Client: The target is the Antitoxin SocA-like Panacea domain-containing protein from Mycoplasmatota.

Target sequence: MIMYKKYSYKDISDWFLAKESMTHKKLQKLTYYAEAWSWALLKHGILNDTAFQAWIHGPVSPELWEVYKNYGWNDIPKKDLRNDYLFDEKTLDVLDAVWTTYGQKSGYELECLSHSEDPWKKARNGLLEFQPSNNVINSEDMKIYYISIYNGD

Starting binder: MKLVKLSFSKEEIEELKEIAEENGNEELFEKIEELIKEPLGGVPEDEEEEYRKRTLKSIKEALKDPENSESNYLQIEYTLREGE

Predicted starting complex, target first:
């Protein structure tokens, strides 16, 4: 018996797009923070079909990039239909908290924020800011770091 | 905010070609050269020179690293389509 559900990156990112249109860069970061805060608050991830890599541009899901890369710098249109019904209550609580905390920031602001945070920095493993990397961001690092922010450390 | 497209001089592109040849990574250079010729996403005008210089450095590093050529292409593609 499954103790908790996990979801596709498409379902999670669609939840954010139902809130408003946004750039792919912003969508990536919101989806990342949903996964990262799930580790901190629920003690498990919520995504079953992607991992975030420590790209030059902060945390990036290559699968999500492939879906939206043709928009370039343009906003992805808002989704007309909400998909709240897909998610359990604890997951919705995390998504709501992520939206409340980060939803008013631009993709650029969120990218800059992620560059200052341990999960991305540790996955960079000493690479210079311009060096490409496909290193996967460690879920235990997400859990430790965002728990520390939650507790006010 | 005014967005402008990144562009690279003929001299800069020739330097990239030389780096690719030195590292046996000509296939990646050809893909990047094609990408640069296409309409690209833009960057804020007041950040253009910084982004351009950083992007050029990223491309040079990618060309020096043939073992990760496909992954490096994806990240350069992202940089050039979306700005930073």
């Amino acid at each position: 018996m499954i103790m908790y559900k996990k979801y596709s990156y498409k379902d999670i990112s669609d939840w954010f797009l139902a809130k408003e249109s946004m750039t792919h860069k912003k969508l990536q970061k919101l989806t990342y923070y949903a996964e990262a805060w799930s580790w901190a608050l629920l003690k498990h991830g919520i995504l079953n079909d992607t991992a975030f890599q420590a790209w030059i541009h902060g945390p990036v899901s290559p699968e999500l990039w492939e879906v939206y890369k043709n928009y370039g710098w343009n906003d992805i249109p808002k989704k007309d239909l909400r998909n709240d019904y897909l998610f359990d209550e604890k997951t919705l609580d995390v998504l709501d908290a992520v939206w409340t905390t980060y939803g008013q920031k631009s993709g650029y602001e969120l990218e800059c924020l992620s560059h200052s945070e341990d999960p991305w920095k540790k996955a960079r493993n000493g690479l210079l800011e311009f060096q490409p990397s496909n290193n996967v961001i460690n879920s235990e690092d997400m859990k430790i770091y965002y728990i520390s922010i939650y507790n006010g450390d | 905010m005014k967005l402008v497209k990144l562009s690279f001089s003929k001299e800069e592109i020739e330097e990239l070609k030389e780096i690719a040849e030195e590292n046996g990574n000509e296939e990646l250079f050809e893909k990047i050269e094609e990408l640069i010729k296409e309409p690209l996403g833009g960057v804020p005008e007041d950040e253009e020179e910084e982004y351009r210089k950083r992007t050029l450095k990223s491309i040079k590093e990618a060309l020096k690293d043939p073992e990760n050529s496909e992954s490096n292409y994806l990240q350069i593609e992202y940089t050039l389509r979306e700005g930073e």

Consultant: All the structures and outcomes we discuss are computed predictions, not laboratory measurements.

Client: The first mutant is Q75L. In the binder's fourth helix, Q75 lies against the target's W55, P132 and S133 and hydrogen-bonds to the S133 backbone. What does leucine do?

Consultant: Predicted affinity falls, and the mutant has no dependable docked position. Leucine's side chain cannot hydrogen-bond, so losing the link to the target backbone is a likely cause.

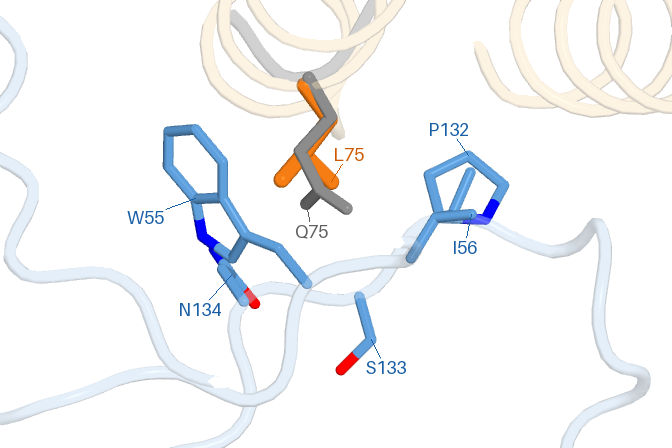
Q75L beside target W55, P132 and S133, with the old side chain gray, the new one orange and target residues blue. Throughout, dashed lines are the polar contacts of just the one model drawn; the description keeps to bonds found in a majority of the models.

Client: What about T79F? Binder T79, a turn further along, touches target H57 and hydrogen-bonds to it.

Consultant: It comes out behind in the prediction, with its placement uncertain. Phenylalanine removes the hydroxyl and adds a bulky ring where a small polar group probably fits better.

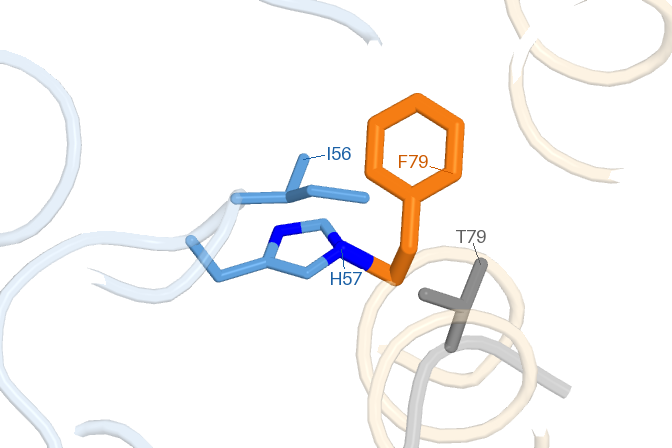
T79F with target I56 and H57.

Client: On the same helix, E77 rests against target W65 and forms a salt bridge with target K69. How does E77Y fare?

Consultant: The prediction puts it behind the parent and gives no reliable contacts. Tyrosine is uncharged, so it presumably misses the attraction to the lysine.

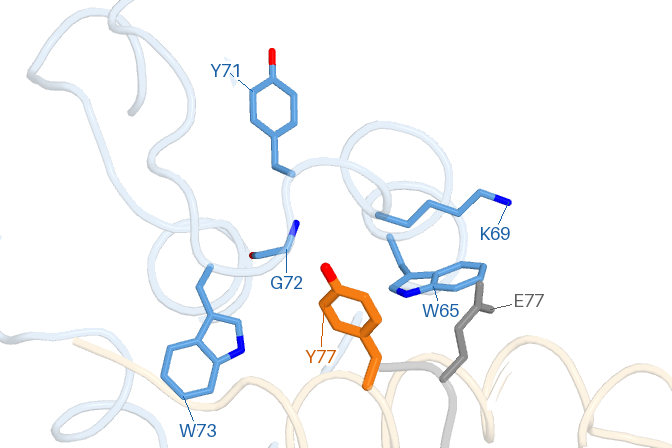
E77Y near target W65, K69 and W73.

Client: And E77W, replacing that same glutamate?

Consultant: Predicted affinity falls here too, again without a trustworthy pose. Both aromatic mutations suggest that extra surface cannot replace the salt bridge. The starting design remains the parent.

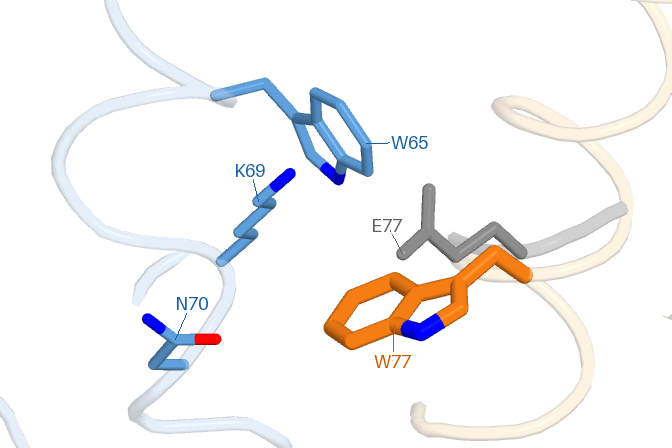
E77W with target W65, K69 and N70.

Client: In the binder's third helix, K57 leans on target F130. What happens with K57E?

Consultant: Predicted affinity is essentially unchanged, so the parent keeps lysine. Glutamate also reaches F130, which suggests that the contact uses the side chain's carbon stem and depends little on the charge at its tip.

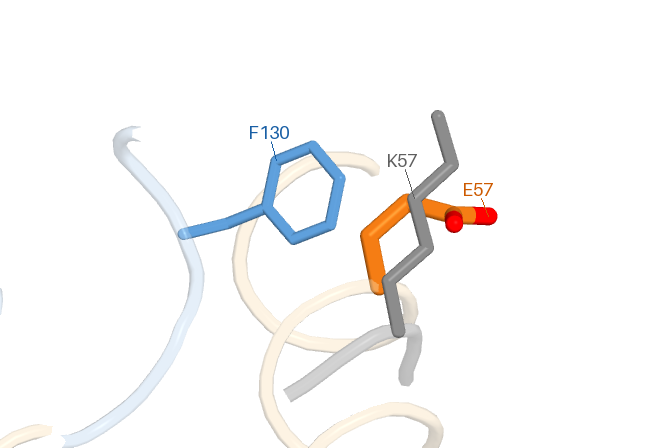
K57E beside target F130.

Client: Next is R54E+E61F+Q75D. In the third helix, R54 only grazes target E129 and F130, while E61 contacts target F130 and Q131. Binder Q75 still meets target W55, P132 and S133, bonding to the S133 backbone.

Consultant: This mutant comes out far ahead in the prediction and becomes the parent. Binder E54 just brushes F130, while F61 covers F130, Q131 and now P132. Binder D75 sits against target W55, I56 and P132 and hydrogen-bonds to the backbones of both I56 and S133. Elsewhere, binder Y51 gains a hydrogen bond to target H57.

A phenyl ring plausibly suits the nonpolar phenylalanine and proline surface, and a short carboxylate can accept bonds from two backbone amides. Since the mutations arrive together, none can take the credit alone.

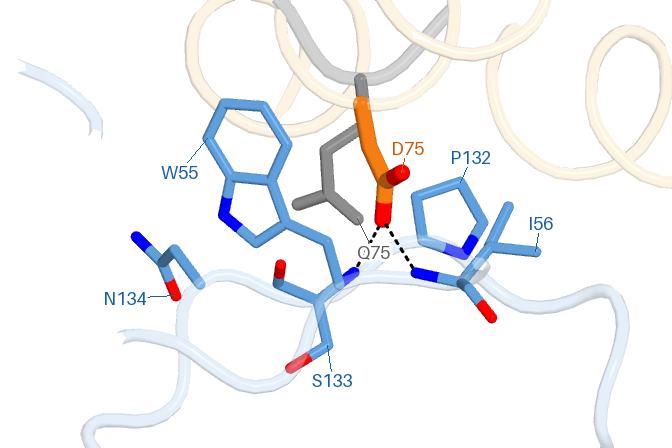
Q75D among target W55, I56, P132 and S133.

Client: How about L3M+L74F+E77Q on that parent? L3, in the binder's first strand, touches target W73. In the fourth helix, L74 touches target W55, and E77 meets target W65 and pairs with target K69.

Consultant: Predicted affinity falls sharply, and no clear binding arrangement emerges. Losing the salt bridge would fit the other mutations at 77, but the larger ring at 74 or the methionine could also contribute.

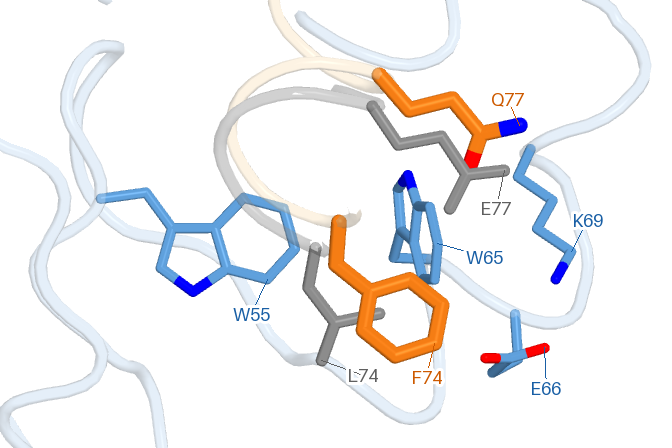
L74F and E77Q with target W55, W65 and K69.

Client: D75Y replaces the aspartate that bridges the backbones of target I56 and S133. What follows?

Consultant: The mutant lands far behind in the prediction and cannot be placed with confidence. Tyrosine is probably too large for this spot between target loops, and unlikely to reproduce both hydrogen bonds.

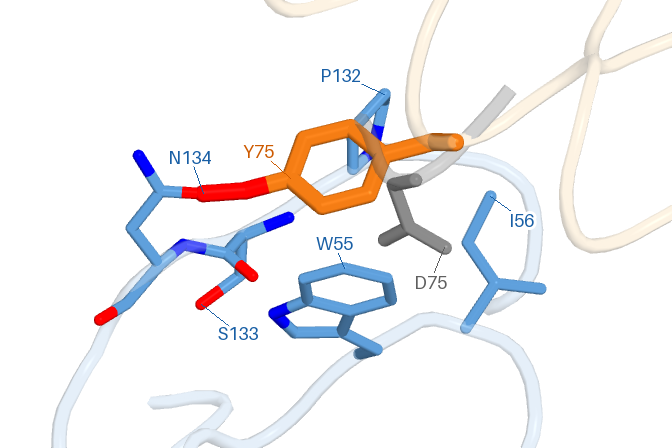
D75Y among target W55, I56, P132 and S133.

Client: What of Y51R? Y51, in the third helix, lies against target H57 and hydrogen-bonds to it.

Consultant: The two come out about level in the prediction, and Y51 stays. Arginine leaves H57 and only skims target Y108. Binder Y78 also loses contact with target K25, and binder E82 with target W65. The tyrosine's hydrogen bond therefore appears dispensable.

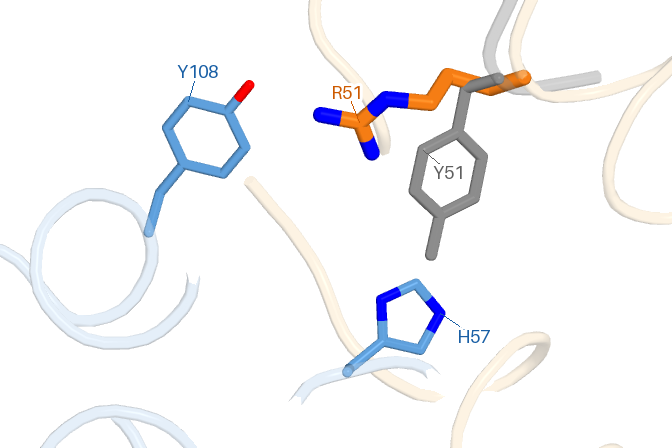
Y51R with target H57 and Y108.

Client: In the binder's terminal loop, G83 hydrogen-bonds through its backbone to target K25. What does G83E do?

Consultant: There is a large fall in predicted affinity. The glutamate makes only glancing contact with target H57 and W73. Glycine may allow a backbone shape or close approach that a side chain hinders, though the contacts do not settle this.

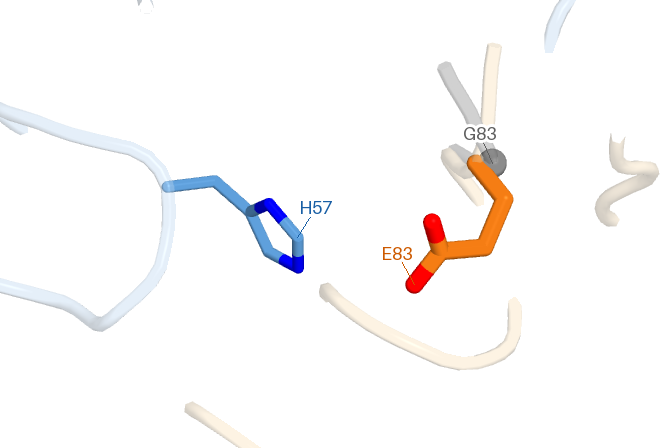
G83E near target H57.

Client: Then L3R, changing the strand leucine that rests on target W73?

Consultant: Predicted affinity rises, and R3 is carried into the new parent. Arginine rests on the same tryptophan, so the contacts alone do not explain the gain. A positive charge near an aromatic ring can be favorable, which is one possibility.

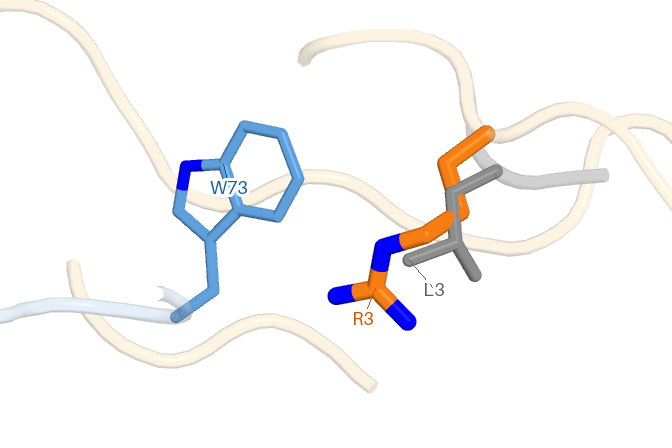
L3R beside target W73.

Client: D75V changes the aspartate lying against target W55, I56 and P132, with its two backbone bonds. How does it compare?

Consultant: It comes out far behind the parent in the prediction, with no credible pose. Valine is close to aspartate in size, so the missing hydrogen-bond acceptors are a likelier cause than bulk.

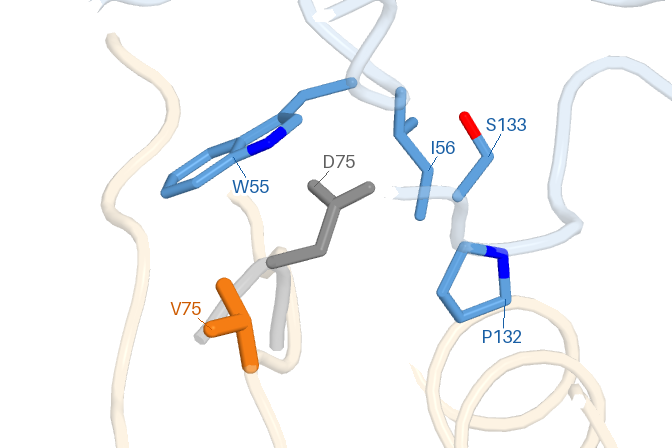
D75V laid onto the parent's pose, with target W55, I56, P132 and S133.

Client: Binder S58, in the third helix, hydrogen-bonds to the backbone of target F130. What about S58L?

Consultant: Predicted affinity falls steeply. Leucine reaches target I56 and P132 but cannot make that bond. Binder Y51 and K57 lose their packing against target H57 and F130, respectively, while binder R81 gains a hydrogen bond to target N70 and binder E82 touches target G72. Such scattered changes suggest that the larger side chain shifts the whole binder.

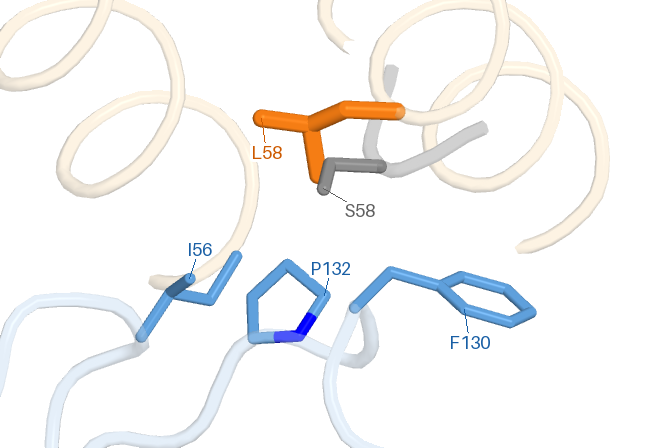
S58L with target I56, F130 and P132.

Client: At the end of the fourth helix, E82 touches target H24 and W65 and hydrogen-bonds to H24. How does E82W do?

Consultant: The prediction places it far behind. Tryptophan lies against target K25, while binder G83 loses its backbone bond to that lysine and binder Y78 loses contact with H24. Gains by binder F61 at target F130, and by binder E84 at target S106 and G107, do not compensate. The big ring may displace the binder's tail.

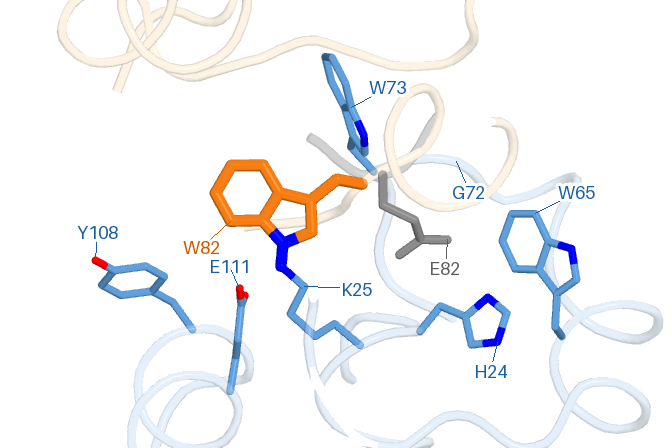
E82W near target H24, K25, W65 and W73.

Client: Now E54F+T79Y+R81L. Binder E54 hardly reaches target F130, T79 hydrogen-bonds to target H57, and R81, in the fourth helix, lies on target W65.

Consultant: Predicted affinity falls, so the parent stays. F54 contacts target I56, E129 and F130, Y79 contacts I56 and H57, and L81 keeps W65, to which binder E77 adds a hydrogen bond. However, position 79 no longer bonds to H57, binder Y51 stops packing there, and binder Y78 and G83 lose their links to target K25. The lost hydrogen bonds may outweigh the added packing, which would fit T79F, but this mutant isolates no single cause.

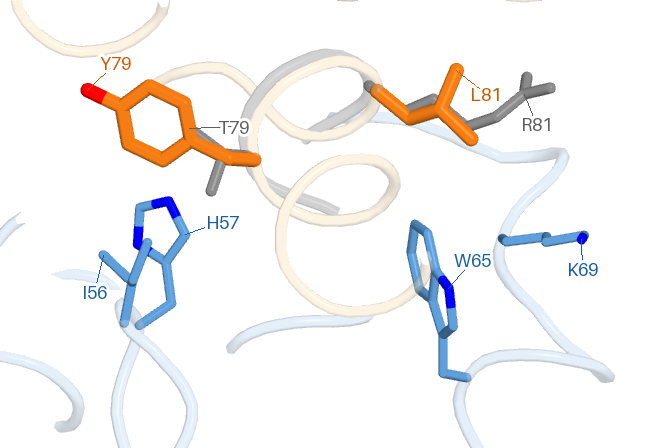
R81L and T79Y with target I56, H57, W65 and K69.

Client: What about E82V, replacing the glutamate that bonds to target H24 and touches target W65?

Consultant: It comes out ahead in the prediction and becomes the parent. Valine nestles against target K25 and W65, and binder F61 picks up contact with target F130. The H24 bond goes, as do binder Y78's contacts with H24 and K25. A compact nonpolar group seems to suit the tryptophan ring and the lysine's carbon chain. E82W also loses the H24 bond, so its trouble more likely comes from size.

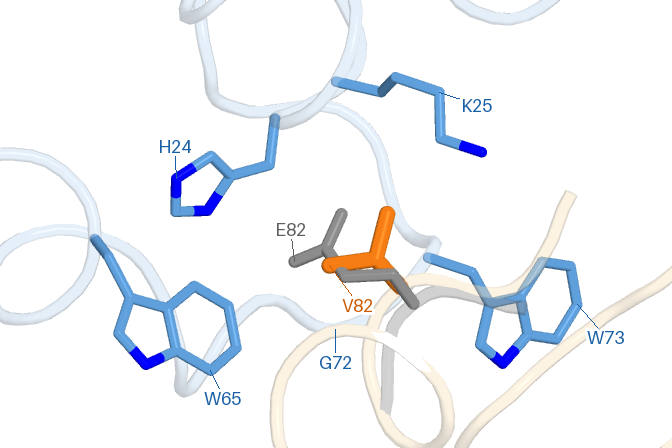
E82V near target H24, K25 and W65.

Client: And S58Y, in place of the serine bonded to the backbone of target F130?

Consultant: Predicted affinity falls a long way. Tyrosine contacts target I56 and F130 without the backbone bond, and binder Y51 loses both its packing and its hydrogen bond with target H57. Y51R gives those up at little cost, so crowding or the missing serine bond is the better guess, as with S58L.

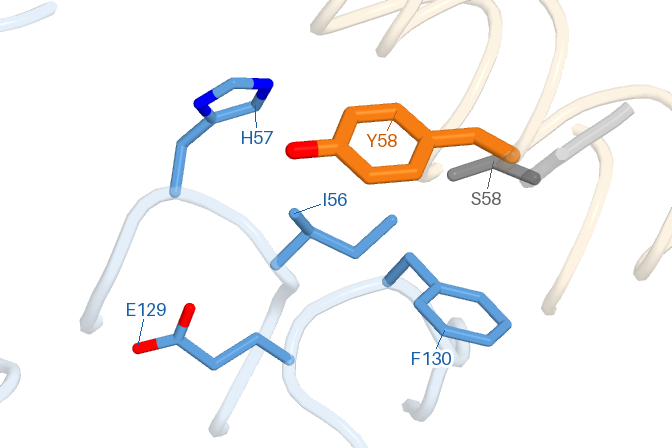
S58Y with target I56, H57 and F130.

Client: D75T puts a hydroxyl where the carboxylate bonds to the backbones of target I56 and S133. How does that fare?

Consultant: It trails far behind in the prediction, and its docking is unresolved. Being small and polar is apparently insufficient: one hydroxyl on a branched side chain probably cannot span both backbone sites.

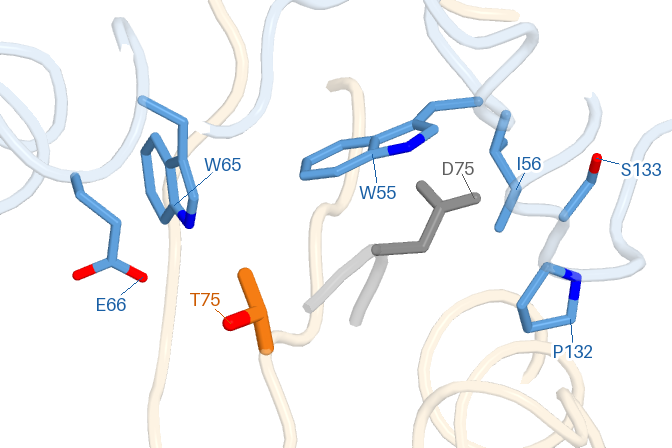
D75T laid onto the parent's pose, with target W55, I56, P132 and S133.

Client: Which design is best overall?

Consultant: The one carrying L3R+R54E+E61F+Q75D+E82V. It comes out far ahead of the start in the prediction, with a confidently modelled interface.

Final binder: MKRVKLSFSKEEIEELKEIAEENGNEELFEKIEELIKEPLGGVPEDEEEEYRKETLKSIKFALKDPENSESNYLDIEYTLRVGE

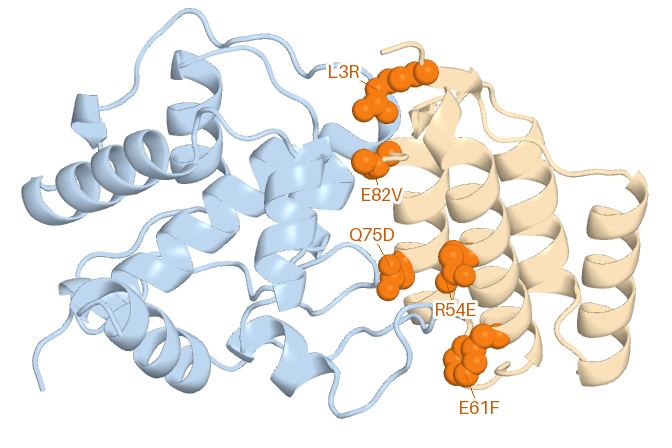
The whole final complex, with the target pale blue, the binder pale orange and side chains that differ from the start as orange spheres.

Client: So what does this target want from a binder?

Consultant: The predictions favor short polar side chains bonded to the target's loops, with packing around them. The binder's fourth helix carries most of the interface. Aspartate is preferred at 75, bridging the backbones of target I56 and S133, along with threonine at 79 for target H57 and glutamate at 77 for target K69. Binder L74 and Y78 cover target W55, though neither is varied alone. In the third helix, serine is favored at 58 for the backbone of target F130, and phenylalanine at 61 covers target F130 to P132, with support only from a combined mutant.

Toward the binder's ends, the predictions favor compact, nonpolar valine at 82, glycine at 83, and arginine at 3 against target W73. Binder positions 51 and 57 each tolerate the one mutation tried. What the predictions disfavor is replacing the carboxylates at 75 and 77, or adding bulk at 58, 79, 82 or 83, even when the larger side chain makes new contacts.